# Fitting an antibody to a charged helical site on a Spo0A domain

This site poses a problem of mixed chemistry. Arginines and glutamates sit side by side on its helices, so a charge that attracts one residue may repel the next, while nearby nonpolar patches offer surfaces for packing. The target is a Pumilibacter protein containing a sporulation initiation factor Spo0A C-terminal domain, and the binder is an antibody Fv.

Target sequence: MEKQVTRMTVQRLLISLGVTPKSNGYRYLTSAIMIKLEKRPGDVTMLRLCEQLGAENNATAASVERSMRFAIERAYNLNKLSGINDLFNAYVITKSPTLSDFIMYLVEYLDSFYQFDDLRIV

Starting binder: VH: EVQLQESGPGLVKPSQSLSLTCTVTGYSITDDFYWNWLRQLPGNKLEWMGYINYLGITDYNPSLKRRISITRDTSKNQFFLQLNSVTTEDTATYYCARNSYDILWAMEYWGQGTSVTVSS VL: DIQMTQTTSSLSASLGDRVTISCRASQDIGKYLNWYQQKPDGTVKLLIYYASKLQSGVPSRFSGSGSGTDYSLTISNLDQDDIATYFCQQAYDDVLTFGGGTKLEIK

The predicted pose of the binder on its target:
């Protein structure tokens, strides 16, 4: 039995990790994760991703990167990112992750584990 | 153990371009962080000029945006400032510095500073 | 741009004294306020970030406080090495801005 990963799936995961829906970082992270899930390995660099999201949202790549980074840092400071350790049942988050690492963890979870995992995402 | 060091000409003629190099040791400029240029104008006026980050994304102070370019050479672990069409008002001490989001945009490591005079 | 004001440009005190340096922002900056020490030779060091958090390696006799628009750096038990100019900097806005500095002299 396989669960499909939809935009709503990504949004619920982000909210559960303390990324609030009111921020530009939430919207950018949702789109970034969806793009990474649909790509072939190596098709989209983080630089190109930030440029693409900037163009699509009338924002600079710098603003996109900062908005996503801010959302991650705030979730970390609220002690919400430890939820990633629960997803992997391992201590993978020991400090505030980089944007690349945060996206990689969530893509790995959604691509490899989510379809067999029961209700860990609230 | 992270060290930043500025280098470049100390004298530039008006209307020419100012070019400076920041050499970074002890950390790779592509691993993380934001790699900044700042300057101190006469009268203790510190000004943030812009950065190039670990991804190669740049952002600039709007007051300089038409004249400034920040680039890097990752094989040499260096990043560069170019400021075009300089005037005597660009006479300053120039610093490179590293900041991080996790210390809330504080400049945690600074170079020693290099003095640049713009004069005929 | 957010303007940062340090109304005291110069301050004189004795060894062992306690001094307070003030910084005011033109708007609420949510404690996104950092303090730097610039030695006479021009070298710059981060002291305090997020209004009150002590940077690694900085003596605990340095402390920061404040909220909203008004912030302070306090230096206790002044030492000869504290001869410097102190700058505040806001990190609330994407365009980072600095105060004009407060020069501390030991008499």
């Amino acid at each position: 039995m396989e669960k499909q990963v939809t935009r709503m799936t990504v949004q619920r995961l982000l909210i559960s990790l303390g990324v609030t829906p009111k921020s530009n970082g939430y919207r950018y992270l949702t789109s970034a994760i969806m793009i990474k899930l649909e790509k072939r390995p190596g098709d989209v660099t983080m630089l190109r991703l930030c440029e693409q999201l900037g163009a699509e949202n009338n924002a600079t790549a710098a603003s996109v990167e900062r908005s996503m980074r801010f959302a991650i840092e705030r979730a970390y400071n609220l002690n919400k990112l430890s939820g990633i350790n629960d997803l992997f049942n391992a201590y993978v988050i020991t400090k505030s992750p980089t944007l690349s690492d945060f996206i990689m963890y969530l893509v790995e979870y959604l691509d490899s584990f989510y379809q067999f995992d029961d209700l860990r995402i609230v | 153990e992270v060290q930043l060091q500025e280098s470049g000409p100390g004298l530039v003629k008006p209307s020419q371009s100012l070019s400076l190099t920041c050499t970074v040791t002890g950390y790779s400029i592509t691993d993380d962080f934001y790699w900044n240029w700042l300057r101190q104008l006469p009268g203790n006026k510190l000004e943030w000029m812009g950065y190039i980050n670990y991804l190669g994304i740049t952002d600039y102070n709007p007051s300089l945006k038409r004249r400034i370019s920040i680039t890097r050479d990752t094989s040499k672990n260096q990043f560069f400032l170019q400021l075009n069409s300089v005037t005597t008002e660009d006479t300053a001490t120039y610093y490179c510095a590293r900041n991080s989001y996790d210390i809330l945009w504080a400049m945690e490591y600074w170079g020693q500073g290099t003095s640049v005079t713009v004069s005929s | 741009d957010i303007q940062m004001t340090q109304t005291t440009s110069s301050l004189s005190a004795s060894l062992g004294d306690r001094v307070t340096i003030s910084c005011r922002a033109s708007q609420d900056i949510g404690k996104y306020l950092n303090w730097y020490q610039q030695k006479p030779d021009g070298t710059v060091k981060l002291l305090i970030y997020y209004a009150s958090k002590l940077q690694s390696g900085v003596p605990s006799r340095f402390s920061g406080s404040g909220s909203g628009t008004d912030y302070s750096l306090t230096i206790s038990n002044l030492d000869q090495d504290d001869i410097a100019t102190y700058f505040c900097q806001q990190a609330y806005d994407d365009v980072l801005t600095f105060g004009g500095g407060t020069k501390l002299e030991i008499k």

Every structure and outcome here comes from prediction, with nothing measured. Numbering runs sequentially along each chain. Binder residues are marked VH or VL, and unmarked residues belong to the target.

At the start, VH L55 and VH I57 cover the patch around M46, L47 and A62. VH Y34 and VH Y54 hydrogen-bond to E65, VH D32 pairs with R69, and VH D59 and VL D94 pair with R66.

## VH N53S, VH I57H and VL Y32F

What happens when CDR-H2 gains a serine and a histidine while CDR-L1 loses a hydroxyl?

Result: The variant ranks far lower than the start, and no reliable pose emerges. VH I57 lay against L47, C50, A61, A62 and E65, a largely nonpolar surface that may suit histidine poorly. VH N53 only grazed E65, and VL Y32 only grazed F70, but any of the substitutions could be responsible.

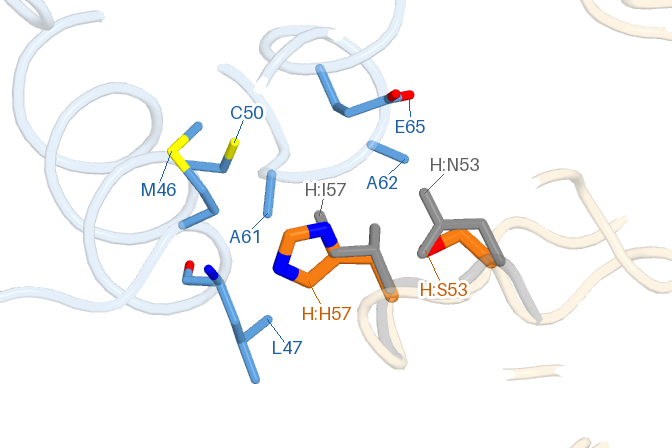
VH I57H and VH N53S near L47, A62 and E65, with old side chains gray, new ones orange and target residues blue. In every panel, a dashed line is a polar contact in that particular model; only those that persist from model to model count as bonds in the text.

## VH Y34D, VH T58S and VH L104S

How does an aspartate in CDR-H1 fare alongside serines in CDR-H2 and CDR-H3?

Result: This combination is predicted to bind better and becomes the running best. VH D34 exchanges the tyrosine's hydrogen bond to E65 for a salt bridge with R69, despite lying near E65's negative charge. Where leucine made no stable contact, VH S104 hydrogen-bonds to R69 and E73 and rests against F70. VH position 58 still just brushes A62, and VL Y50 now meets N77. The new polar pairings plausibly help, though credit cannot be divided.

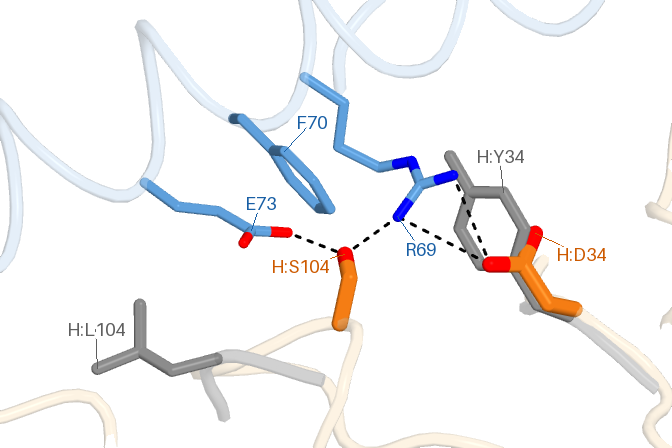
VH L104S and VH Y34D with R69, F70 and E73.

## VH Y51W, VL Y32Q and VL Y50T

What follows from replacing tyrosines in CDR-H2, CDR-L1 and CDR-L2?

Result: Affinity is expected to fall sharply, and the pose becomes uncertain. Tryptophan is bulkier and lacks the hydroxyl of VH Y51, which hydrogen-bonded to R66. Glutamine and threonine remove the VL rings near R74 and N77. Either loss might matter.

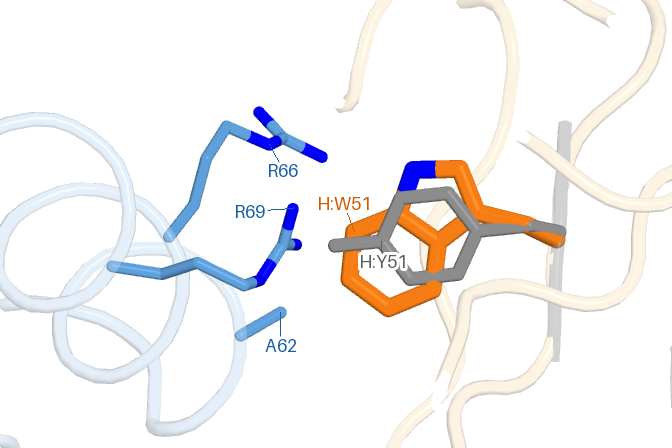
VH Y51W beside A62, R66 and R69.

## VH Y101F and VL Y32F

What if CDR-H3 and CDR-L1 each keep a ring but lose its hydroxyl?

Result: The variant ranks far lower, without a dependable pose. VH Y101 rested on K95, and VL Y32 lightly touched R74 and N77. These contacts do not explain so large a drop.

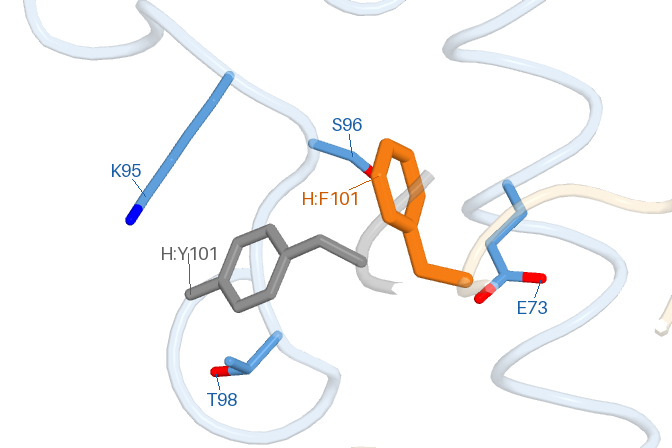
VH Y101F near E73, K95, S96 and T98.

## VL Y32F and VL K53R

How does that CDR-L1 phenylalanine behave with an arginine in CDR-L2?

Result: Binding is predicted to be much worse, again with no trustworthy pose. Both original residues lay at the fringe, near N77. VL Y32F has now appeared in several large losses, which casts suspicion on removing this hydroxyl without proving it responsible.

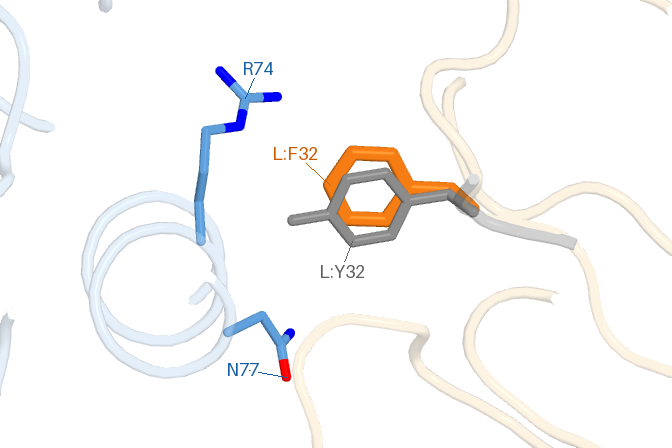
VL Y32F beside R74 and N77.

## VH N99D

What does turning a CDR-H3 amide into an acid do?

Result: The substitution is expected to enhance affinity and joins the running best. Asparagine skimmed R69, and aspartate only skims R66, but the surrounding contacts shift. VH D34 adds a salt bridge to R66, VH Y54 hydrogen-bonds to E65, and VH Y101 settles on R69. Meanwhile, VH Y51 and VH D59 lose their polar links to R66. Extra negative charge probably suits these arginines even without close contact.

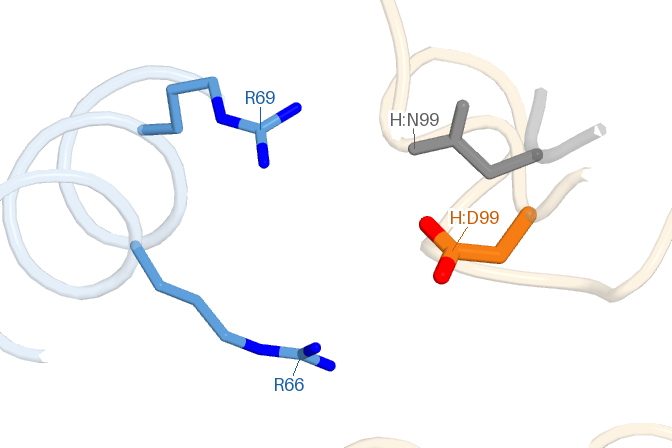
VH N99D with R66 and R69.

## VH D34R

What comes of reversing the charge at this CDR-H1 position?

Result: The reversal ranks lower than the running best. Aspartate bridged R66 and R69, whereas arginine puts a positive charge beside R66. VH D32 picks up R69, but several contacts with N77 disappear. Charge here seemingly needs to accommodate the arginines more than E65.

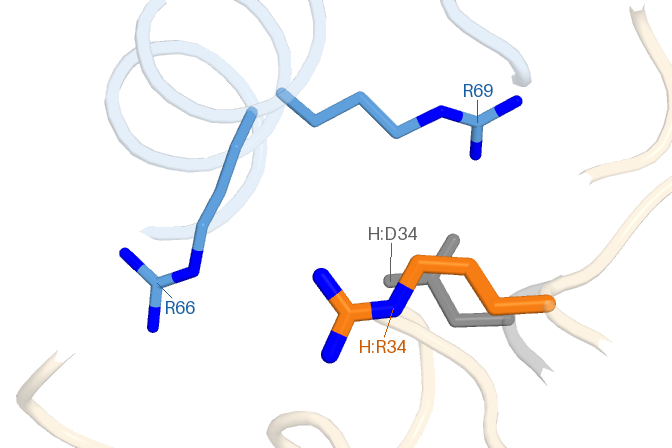
VH D34R next to R66 and R69.

## VH I57L and VH W105F

What is the effect of rebranching a CDR-H2 side chain and shrinking a CDR-H3 ring?

Result: Predicted binding is better, so both substitutions enter the running best. VH L57 keeps isoleucine's contacts with L47, A61 and A62. VH F105 covers R66, R69 and F70, as tryptophan did, and also reaches E73. VH Y51 gains a hydrogen bond to the A62 backbone and VH L55 meets L47, although VH S104 and VL Y32 lose hydrogen bonds to E73. A snugger fit may explain the gain, but neither substitution is tested alone.

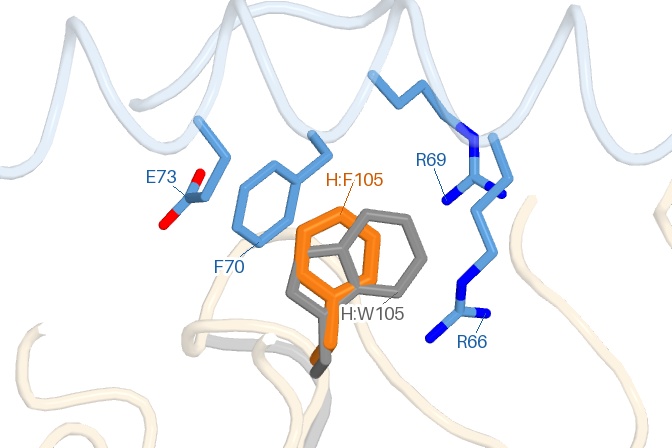
VH W105F against R66, R69, F70 and E73.

## VH S104P, VH F105G and VL Y92E

How do proline and glycine in CDR-H3 combine with a glutamate in CDR-L3?

Result: Together they are expected to reduce affinity. Proline lies against R69, F70 and E73 but cannot make serine's hydrogen bond, by now directed to N77. Glycine gives up the broad contact of VH F105. VL E92 pairs with R74, replacing a ring that touched F70. The new salt bridge apparently cannot offset the losses.

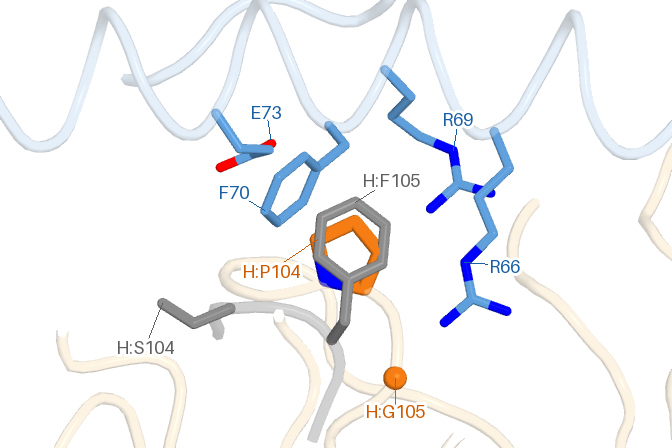
VH F105G and VH S104P with R66, R69, F70 and E73.

## VL Y50L

What happens with leucine in place of this CDR-L2 tyrosine?

Result: The ranking hardly moves, and tyrosine stays. Leucine rests on N77 as the ring did, and VH S104 regains a hydrogen bond to E73. This contact appears not to need an aromatic residue.

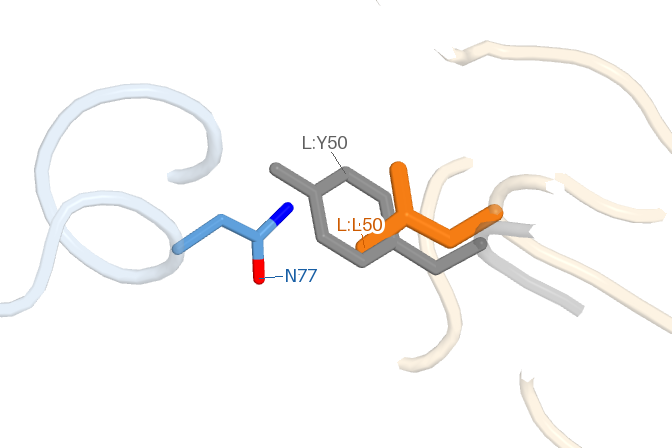
VL Y50L beside N77.

## VH D34Y and VH L57F

What if CDR-H1 recovers its tyrosine while CDR-H2 takes a phenylalanine?

Result: Predicted affinity is about level, and neither substitution is kept. VH Y34 trades the salt bridges for a hydrogen bond to E65 and packing on E65 and R66, while VH D32 takes up R69. VH F57 retains leucine's contacts and adds E51. An acid at VH position 34 thus seems dispensable in this combination, though opposing effects could be cancelling.

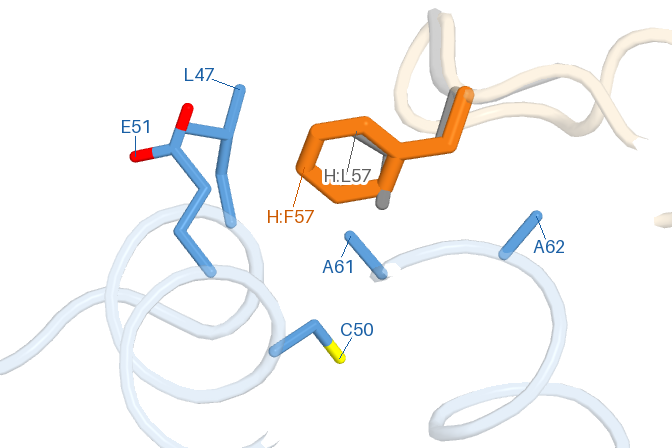
VH L57F near L47, C50, E51, A61 and A62.

## VH D59P, VL Y32D and VL Y50Q

How does a CDR-H2 proline fare with aspartate and glutamate's amide, glutamine, replacing the VL tyrosines?

Result: The variant is predicted to bind far worse. VH P59 touches A62 but loses the hydrogen bond to T60, and VH Y51 loses its hold on A62. VL D32 pairs with R74, giving up tyrosine's packing on F70 and hydrogen bond to N77, which VL Q50 scarcely reaches. Weakening both flanks of the interface probably outweighs the added charge pair.

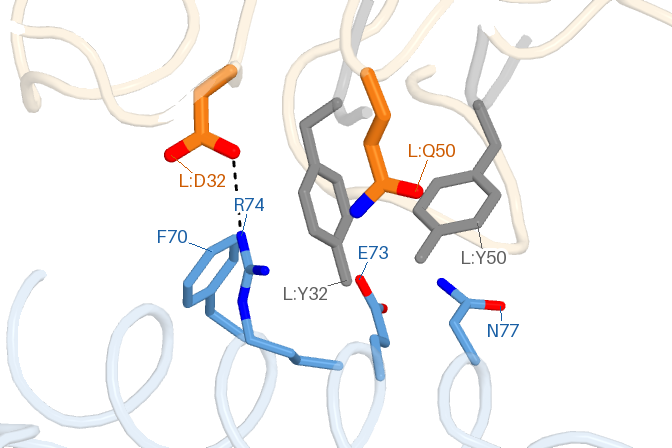
VL Y32D and VL Y50Q with F70, E73, R74 and N77.

## VH D34G and VH L55S

What follows from trimming side chains in CDR-H1 and CDR-H2?

Result: This pair ranks much lower. Glycine forfeits the salt bridges to R66 and R69, though VH D32 again engages R69. Serine only grazes L47, where leucine covered both M46 and L47. Lost charge pairing and lost nonpolar burial may both contribute.

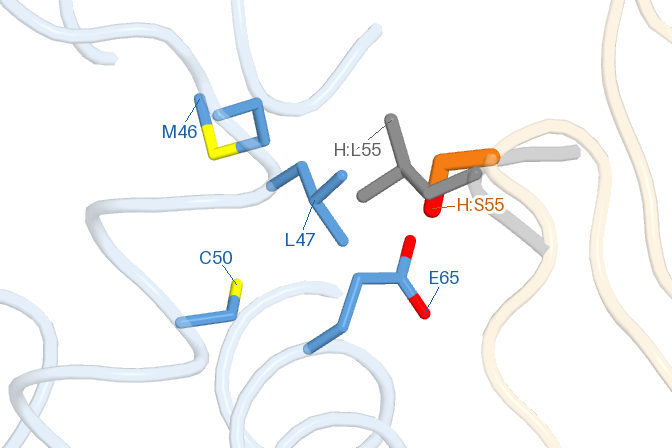
VH L55S near M46, L47, C50 and E65.

## VL K53R

What does this CDR-L2 arginine do alone?

Result: Expected affinity is essentially unchanged, so lysine remains. Arginine hydrogen-bonds to N77, which lysine only brushed, but the bond brings no evident benefit. This points further toward VL Y32F in their earlier pairing, although the background has since changed.

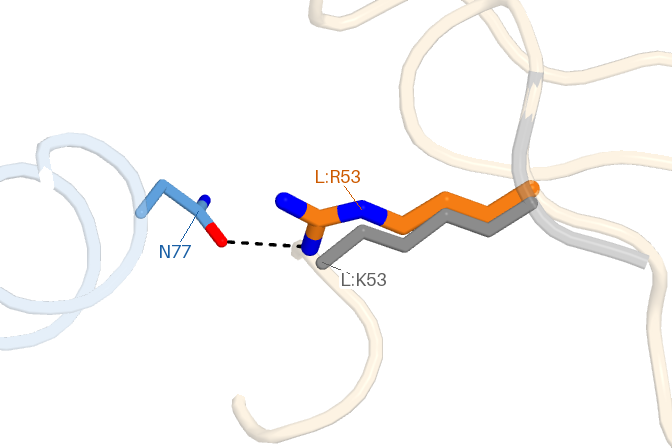
VL K53R beside N77.

## VH Y101F and VH S104P

What happens when CDR-H3 swaps these hydroxyl-bearing residues for nonpolar ones?

Result: The swap is expected to reduce affinity greatly. VH F101 rests on S96, where tyrosine made only light contacts, and VH P104 meets E73. Both VH position 104 and VL Y32 lose their hydrogen bonds to N77, and VH F105 leaves E73. Proline may distort the loop, but its effect is not isolated.

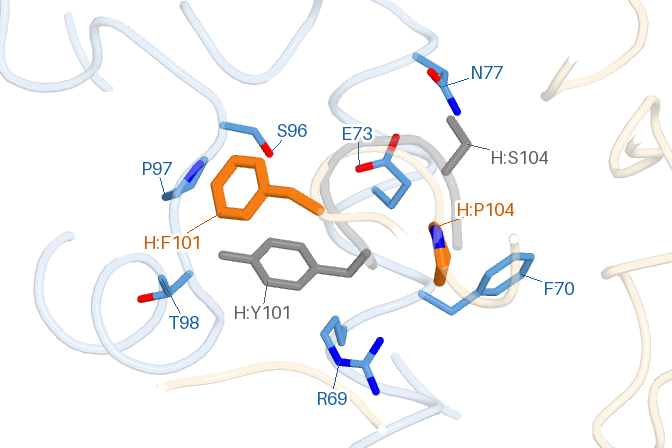
VH Y101F and VH S104P near E73, N77 and the S96–T98 loop.

## VL Y92S

What changes when serine replaces this CDR-L3 ring?

Result: The variant ranks about the same and is not carried forward. Serine largely gives up tyrosine's contact with F70, and VL Y32 slips off R74. Those contacts appear to contribute little.

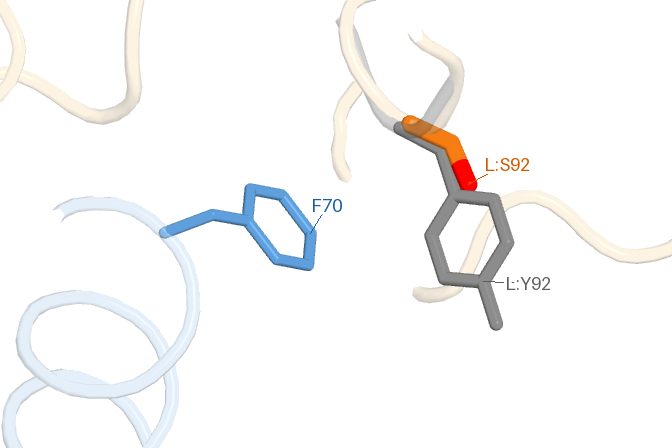
VL Y92S beside F70.

## What this target wants from a binder

The overall best carries VH Y34D, I57L, T58S, N99D, L104S and W105F, with VL unchanged. It is predicted to bind far better than the start, and its modelled interface is confident.

Final binder: VH: EVQLQESGPGLVKPSQSLSLTCTVTGYSITDDFDWNWLRQLPGNKLEWMGYINYLGLSDYNPSLKRRISITRDTSKNQFFLQLNSVTTEDTATYYCARDSYDISFAMEYWGQGTSVTVSS VL: DIQMTQTTSSLSASLGDRVTISCRASQDIGKYLNWYQQKPDGTVKLLIYYASKLQSGVPSRFSGSGSGTDYSLTISNLDQDDIATYFCQQAYDDVLTFGGGTKLEIK

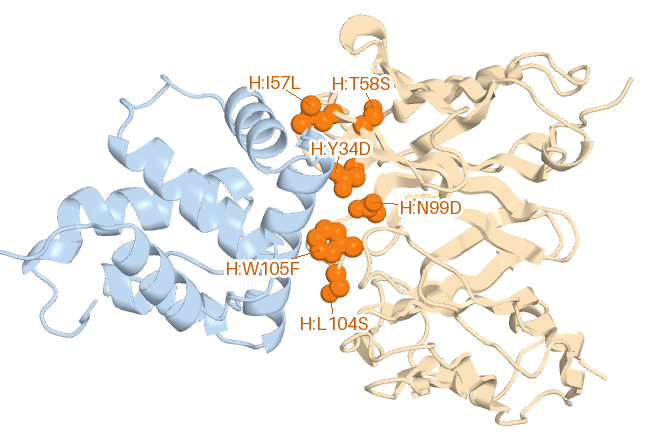
The final complex, with the target pale blue, the binder pale orange and substituted side chains as orange spheres.

The predictions favor negative charge facing R66 and R69, supplied by VH D99 and VH D34. Tyrosine is an alternative at VH position 34, at least alongside VH F57. They also favor nonpolar side chains at VH positions 55 and 57 over M46, L47, A61 and A62, and a ring at VH position 105 across R66, R69, F70 and E73.

Hydrogen bonds complete the modelled interface: VH Y51 to the A62 backbone, VH Y54 to E65, VH D59 to T60, and VH S104 and VL Y32 to N77. VL positions 50, 53 and 92 each tolerate the alternative tested alone.

The clearest thing to avoid is arginine at VH position 34. The predictions also discourage replacing VL Y32 or VH Y101, putting proline at VH position 104, and making the hydrophobic CDR-H2 residues polar, though that evidence comes only from combined substitutions.